A binder for this site on a putative MaoC domain protein from Alcanivoracaceae had to reconcile two kinds of chemistry. The surface combined aromatic and aliphatic side chains, which favor burial, with arginines, lysines and loop backbone, which need water or polar partners.

Target sequence: MSEVRFKELRHAPPMAVNFAKAVLRARVRPGSAPVLSDEGLRLNDVAQKSRHLAAYRQVCGFSADGHLPITYPHMHAFALHMALILGDGFPFPAMGLVHVRNRITQFRPIGEREQLNIKCYTGNLTQVEKGYEFSIFTVVSTAGERVWQSESVNFHRGGGHGEKKAPDAQRDAQTTAPAPDLIEEWEVPADTGRRYASVSGDRNPIHLYPLTAKVFGFKRQIAHGMWSKARCLAALQPELPEQAFTVDVRFKLPMFIPAKVKFARTRQNDGIDFQLLAADGVKPHLSGELRPVSD

The starting design was a helical minibinder of 82 residues: DYLDFFDELREYMEDLDEGLREYFAEVKDLLEEAIENTDDEEDLEALELALAILTAFAKYFRENAEDDREDFYDVFVFFYFQ

Predicted complex (target, then binder):
């Protein structure tokens, strides 16, 4: 077990360079024993830009409260994620990766003016039925203190003969739990993907226009999974604890936009469960849970 | 579940196999026409990126269609949730 060594990402590559790499690497295939790099990437002394933060809040529905939205540090980390999955030794093509789960732990609220040190690395490579899962970890610190972390689980289809994944325990609990104590209907406008792309840098054409989504076989564009997570957490913003908590989501069916969706929430003794459902109130786009870290 | 959705989409693309060149050509023509008729810089960047990706897919399909079609469909179909 090697310790992860971190290199500083001196310059985020232009989007065109990243997509050219993704296209050139579309032919990459895992061998019989794929291996993740033990080299990570870092950014030091990252400051928030006030206009960008305000635009992010507006796109995702957060109120300004002097602290970073719970999902905002991912905006700084995204370039490092892209650099890791586009790296020369990465065993999978970046094209075709599916972000299936995302877990964020925040240890305390982060002030808008704090400078952040960010480290990203890959791990937890697992062979599953139909392919492989791996994680991209993000660790955020300020003044030497860890304040935030995430695990983004990605799936690569193909080359897998692993075990079938366990049933989604959160989904099973939702089918046996009491009815939600809050249901809201939301409209998701057709330009939501373009608006989120403008603040996230995730300009995958599948999110932008119906015509650009046709490249991938879709008749319409789909919302970003991380926008859906952010939007749900914005709705829960008054209920987020000041103490340490984890918010864990599973991304489900694609949300073709424009859409009408239903946000459902249930308070639990040990946190909050929530779902973002299609207009029928049944098919999930996202399921999530919020839990305190320690009491 | 996303796995079930991807299995259905993969089967749809496999059923299009003989028509996939025509599909790529049709989408390519639509993208090129849109590029010619668009002045907005952000829209142009999105359209040109989509065209570049489509061109790479079409090239990959032509070069590997006989022996590697299942691999092509795996790469093509599962680029949906970043």
């Amino acid at each position: 077990m090697s310790e992860v060594r971190f290199k500083e990402l001196r310059h985020a590559p232009p989007m065109a360079v990243n997509f050219a790499k993704a296209v050139l690497r579309a032919r990459v295939r895992p061998g019989s024993a794929p291996v993740l790099s033990d080299e990570g990437l870092r950014l030091n002394d990252v400051a928030q830009k006030s206009r960008h933060l305000a635009a992010y809040r507006q796109v995702c529905g957060f109120s300004a409260d002097g602290h970073l939205p719970i999902t905002y540090p991912h905006m700084h980390a995204f370039a490092l994620h892209m650099a890791l999955i586009l790296g020369d030794g990465f065993p999978f093509p970046a094209m075709g990766l599916v972000h299936v789960r995302n877990r964020i732990t925040q240890f305390r609220p982060i002030g808008e003016r704090e400078q952040l040190n960010i480290k990203c690395y890959t791990g937890n490579l697992t062979q599953v039925e139909k392919g492989y899962e791996f994680s991209i970890f993000t660790v955020v610190s300020t003044a030497g203190e860890r304040v935030w972390q995430s695990e983004s689980v990605n799936f690569h289809r193909g080359g897998g003969h692993g075990e079938k994944k366990a049933p989604d325990a959160q989904r099973d609990a939702q089918t046996t739990a009491p009815a939600p104590d809050l249901i809201e209907e939301w409209e998701v406008p057709a330009d939501t993907g373009r608006r989120y792309a403008s603040v996230s840098g995730d300009r995958n054409p599948i999110h932008l226009y119906p015509l650009t989504a046709k490249v991938f076989g879709f008749k319409r564009q789909i919302a970003h999974g991380m926008w859906s997570k952010a939007r749900c957490l914005a709705a829960l913003q008054p209920e987020l604890p000041e103490q340490a908590f984890t918010v864990d989501v599973r991304f489900k069916l694609p949300m073709f936009i424009p859409a009408k969706v239903k946000f459902a929430r249930t308070r639990q003794n040990d946190g909050i469960d929530f779902q973002l459902l299609a207009a029928d109130g049944v098919k999930p786009h996202l399921s999530g849970e919020l839990r305190p870290v320690s009491d | 579940d996303y796995l079930d959705f991807f299995d259905e989409l993969r089967e749809y693309m496999e059923d299009l196999d003989e028509g996939l060149r025509e599909y790529f050509a049709e989408v390519k023509d639509l993208l090129e026409e849109a590029i010619e008729n668009t002045d907005d810089e952000e829209d142009l960047e999105a359209l040109e990126l989509a065209l570049a990706i489509l061109t790479a897919f079409a090239k990959y399909f032509r070069e590997n269609a006989e022996d590697d079609r299942e691999d092509f469909y795996d790469v093509f179909v599962f680029f949906y949730f970043q």

All structures and effects on binding described here were computed, not measured. Each mutant was made from the running best and compared with it.

## L47F

The L47F edit left computed binding essentially unchanged and was not kept. In the binder's third helix, leucine had grazed target L211 and T212, whereas phenylalanine lay against Y209 and T212. This closer fit brought no net benefit.

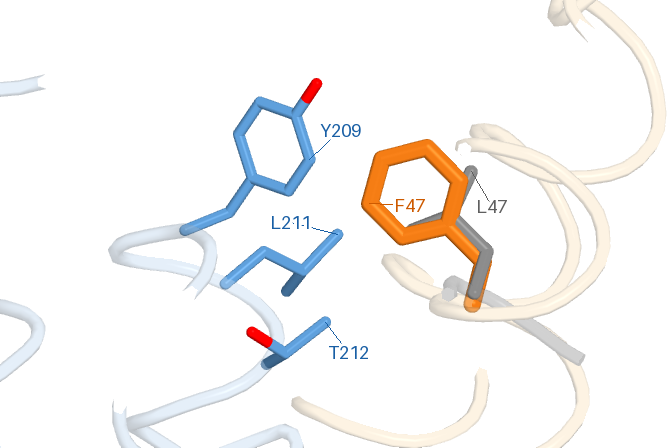
L47F beside target Y209, L211 and T212, with the old side chain in gray, the new one in orange and target residues in blue. Here and below, any dashes link polar atoms that lie close in one sampled model; the description keeps to bonds found in a majority of the models.

## A50N and F79Y

Together, A50N and F79Y caused a large predicted loss and were discarded. Binder A50 had rested against target P205 and T212, and binder F79 against M95, N204 and F216. The mutant could not be placed reliably. Asparagine may have crowded a space suited to alanine, but neither edit was tested alone.

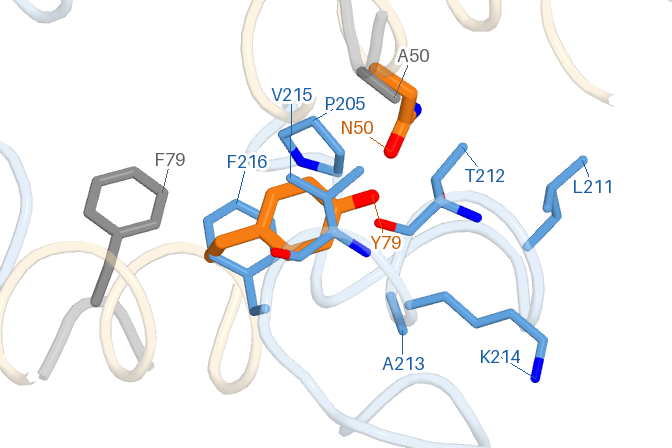
A50N and F79Y laid onto the earlier design's pose, with target P205 and L211 through F216.

## R21L and F81W

Predicted affinity increased with R21L and F81W, and this mutant became the running best. Binder position 21 had no persistent target contact in either form. In the binder's tail, F81 had touched target V98, I222 and P254 and shared a backbone hydrogen bond with H99. Tryptophan instead met target M82, while binder D71 gained contact with target R29. Relocation of the larger ring plausibly supplied the gain, although an indirect contribution from R21L remained possible.

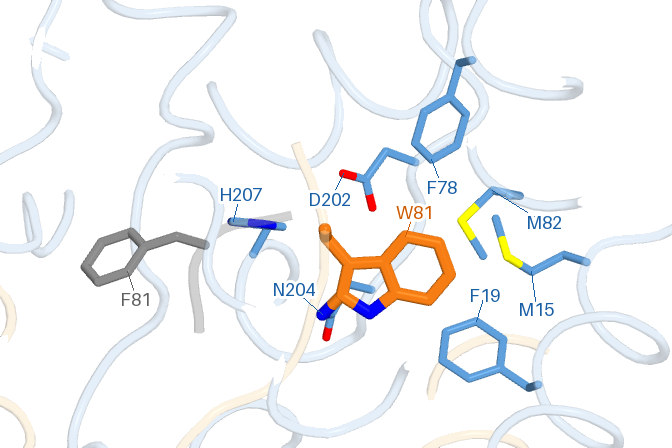
F81W, with the old binder laid onto the new pose, among target residues including F19, F78 and M82.

## D71Y

D71Y made no appreciable difference to predicted affinity and was set aside. The binder's aspartate had formed a salt bridge with target R29. Tyrosine lay against R29 and P30 and hydrogen-bonded to the target backbone at V28. Binder D68 took up a salt bridge with R29, perhaps compensating for the one removed.

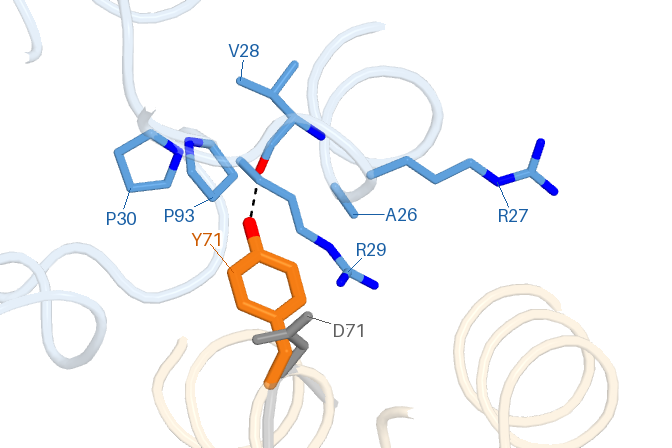
D71Y beside target A26 through P30 and P93.

## F78Y

With F78Y the modelled interface improved, and the edit was carried forward. The ring stayed against target V98 and R157 and gained a hydrogen bond to R157, while its backbone partner shifted from target G96 to L97. A hydroxyl probably suited this boundary between nonpolar and charged surface, outweighing the hydrogen bonds to target R29 that binder Y60 and D71 lost.

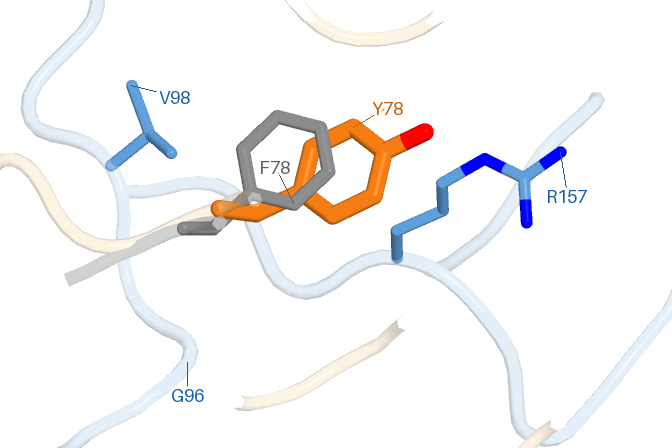
F78Y with target G96, V98 and R157.

## L31V and D74I

Computed binding went down sharply when L31V and D74I were combined, so neither was retained. Valine preserved the contact with target L211. Binder D74 had formed salt bridges with target R29 and R157, whereas isoleucine only brushed G96 and R157. Removing a negative charge between arginines seemed the likelier cause, though the edits were not separated and other contacts also shifted.

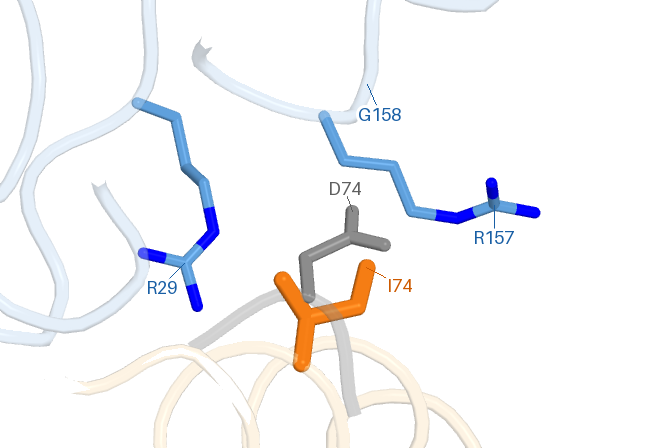
D74I with target R29, R157 and G158.

## F76L

The F76L mutant was expected to be a weaker binder and was dropped. Phenylalanine in the binder's fourth helix had pressed against target F216, but leucine scarcely reached V215 or F216. The salt bridge from binder E63 to target R27 was among the contacts lost elsewhere. The ring's greater reach may have helped seat this region.

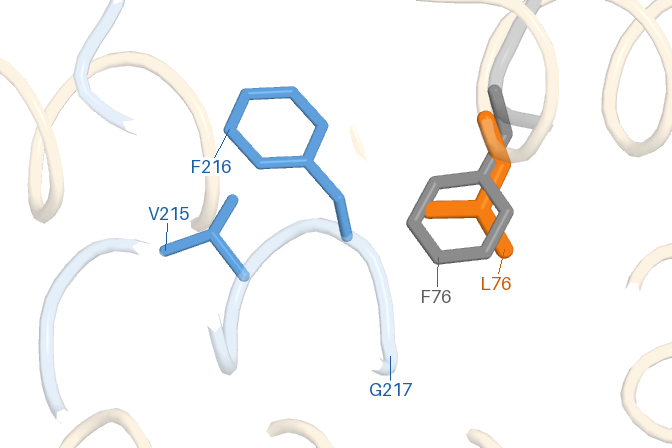
F76L beside target V215, F216 and G217.

## F79Q

F79Q gave a predicted gain and joined the running best. Phenylalanine had contacted target F19, M95, N204 and F216; glutamine kept F216 and reached I206. The contacts did not readily explain the gain. A slimmer, flexible side chain may have fitted the tail better than a ring.

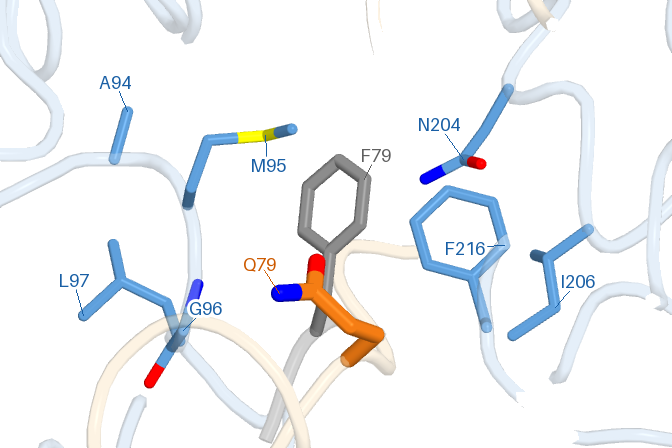
F79Q among target residues including M95, N204, I206 and F216.

## F5L and F24M

The pairing of F5L with F24M made the modelled interface deteriorate markedly and was rejected. In the binder's first helix, F5 had nestled against target F218, P254 and F256, while leucine met only L253. Binder F24 had skimmed target V215, and methionine made no lasting contact. Loss of the aromatic cluster was the more evident explanation, but F24M could also have disturbed the binder's fold.

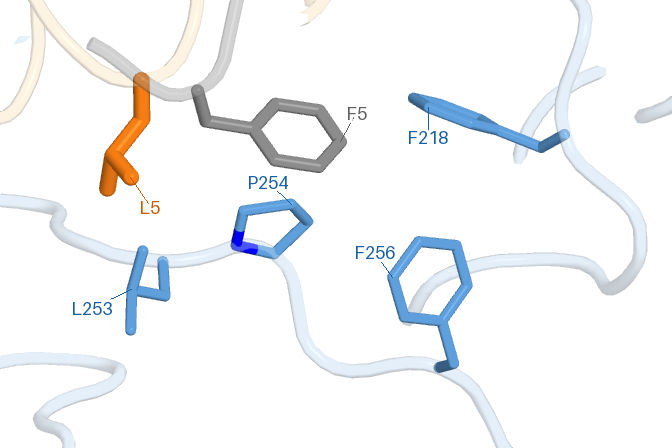
F5L with target F218, L253, P254 and F256.

## Y23R

Predicted affinity decreased greatly with Y23R, which was not kept. The tyrosine, in the binder's second helix, had lain over target G217 and hydrogen-bonded to the backbone of K214. No dependable arrangement emerged for arginine, whose flexibility and positive charge may have been poorly suited to this spot beside a lysine.

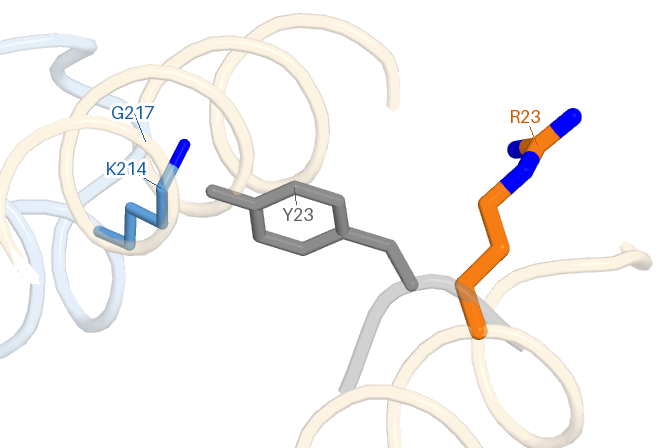
Y23R laid onto the earlier design's pose, with target K214 and G217.

## Y23T

Y23T also produced a large predicted loss and was discarded. Again the complex could not be modelled with confidence. Threonine has a hydroxyl but was probably too short to reach the backbone of target K214. Since a neutral replacement failed too, the loss of tyrosine's shape and reach explained both mutants better than charge alone.

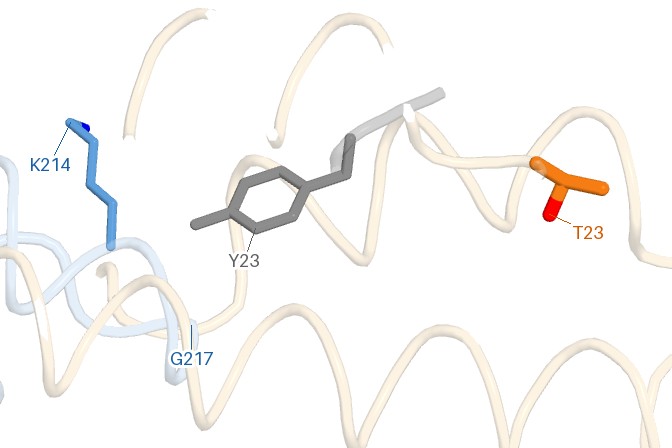
Y23T laid onto the earlier design's pose, with target K214 and G217.

## D68E

After D68E, computed binding held about level, and the running best stood. Neither acid engaged the target consistently, so the extra methylene presumably had little to act on. Binder D74 gained contact with target R29 without evident benefit.

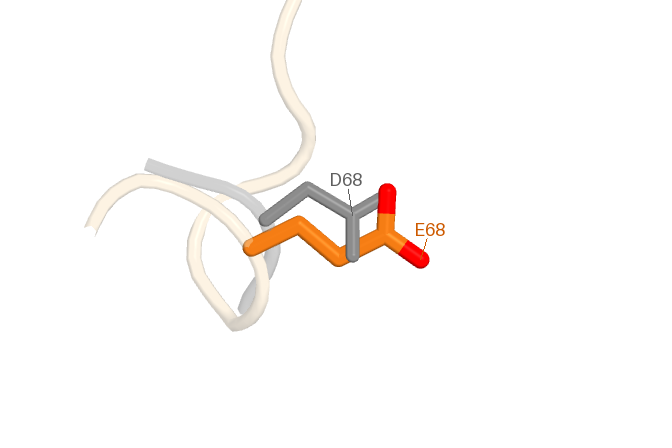
D68E, with no target residue near enough to be drawn.

## K59E

The charge reversal K59E was roughly neutral for predicted affinity and was not adopted. Glutamate might in principle have attracted target R27, but both side chains only skirted it, probably too loosely for charge to matter. Elsewhere, binder Q82 lost its packing against target M226.

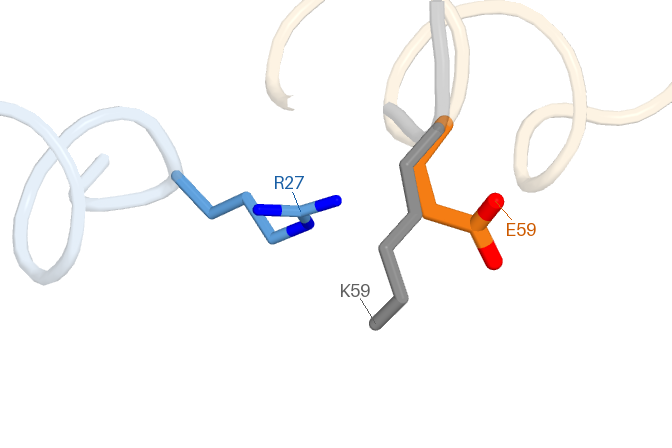
K59E beside target R27.

## F6T

The F6T mutant was expected to be a much weaker binder and was rejected. Binder F6 had spanned target V98 and F218, whereas threonine held no stable contact. The small polar side chain likely left this hydrophobic patch uncovered. Binder D43 also lost its packing against target Y209.

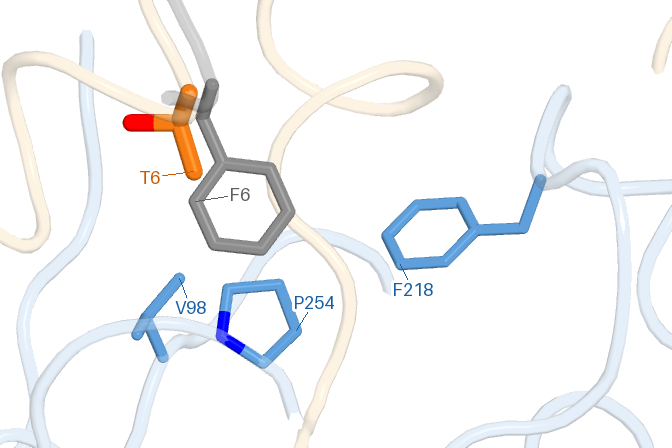
F6T with target V98, F218 and P254.

## Y2F and E42F

Combining Y2F and E42F left computed binding much as it was, and neither was carried forward. Binder F2 kept the contacts with target V98, V100 and K252, suggesting that the hydroxyl was dispensable. Binder E42 had hardly reached target R203, while phenylalanine lay against R194 and R203, and binder E45 gained a salt bridge to R203. These additions yielded no clear net advantage.

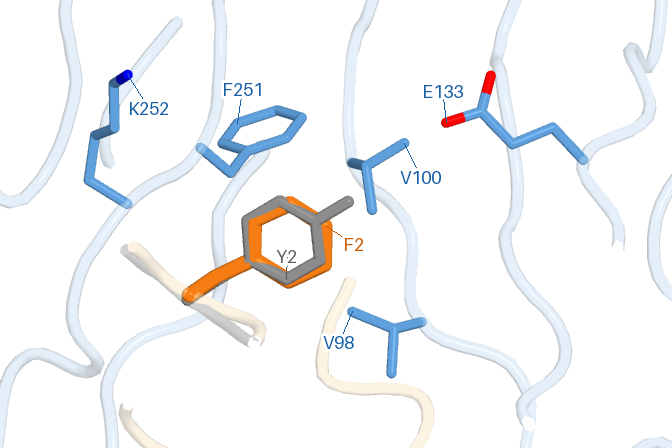
Y2F among target residues including V98, V100 and K252.

## The final design and the target's preferences

The best design overall carried R21L, F78Y, F79Q and F81W: DYLDFFDELREYMEDLDEGLLEYFAEVKDLLEEAIENTDDEEDLEALELALAILTAFAKYFRENAEDDREDFYDVFVYQYWQ

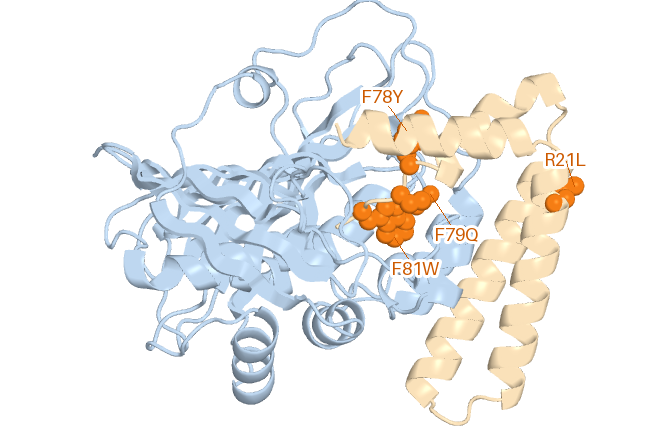
The whole final complex, with the target in pale blue, the binder in pale orange and side chains that differ from the start as orange spheres.

Its predicted affinity was far above that of the starting design, and its interface was modelled with confidence. Every accepted mutant included an edit in the binder's tail. There, Y78 and Y80 paired with the target backbone along L97 to H99, W81 lay against target F19, M82 and A94, and Q82 hydrogen-bonded to target H74, G225 and M226. The binder's third helix supplied a nonpolar face through L49, I53, L54 and F57, although these positions were never varied.

The predictions favored aromatic side chains at binder positions 5 and 6 around target F218, tyrosine at 23 against the target backbone, and phenylalanine at 76 beside target F216. In the binder's tail, they favored tyrosine at 78 next to target R157, glutamine over phenylalanine at 79, and tryptophan at 81. They also pointed to a small residue at binder position 50 and an acid at 74, though the evidence for 5, 50, 74 and 81 came only from paired edits. Extra bulk or reversed charge at lightly touching positions offered little. The changes to avoid, by these predictions, were replacing the binder's rings at 5, 6, 23 and 76 with nonaromatic side chains and, probably, removing the negative charge between target R29 and R157.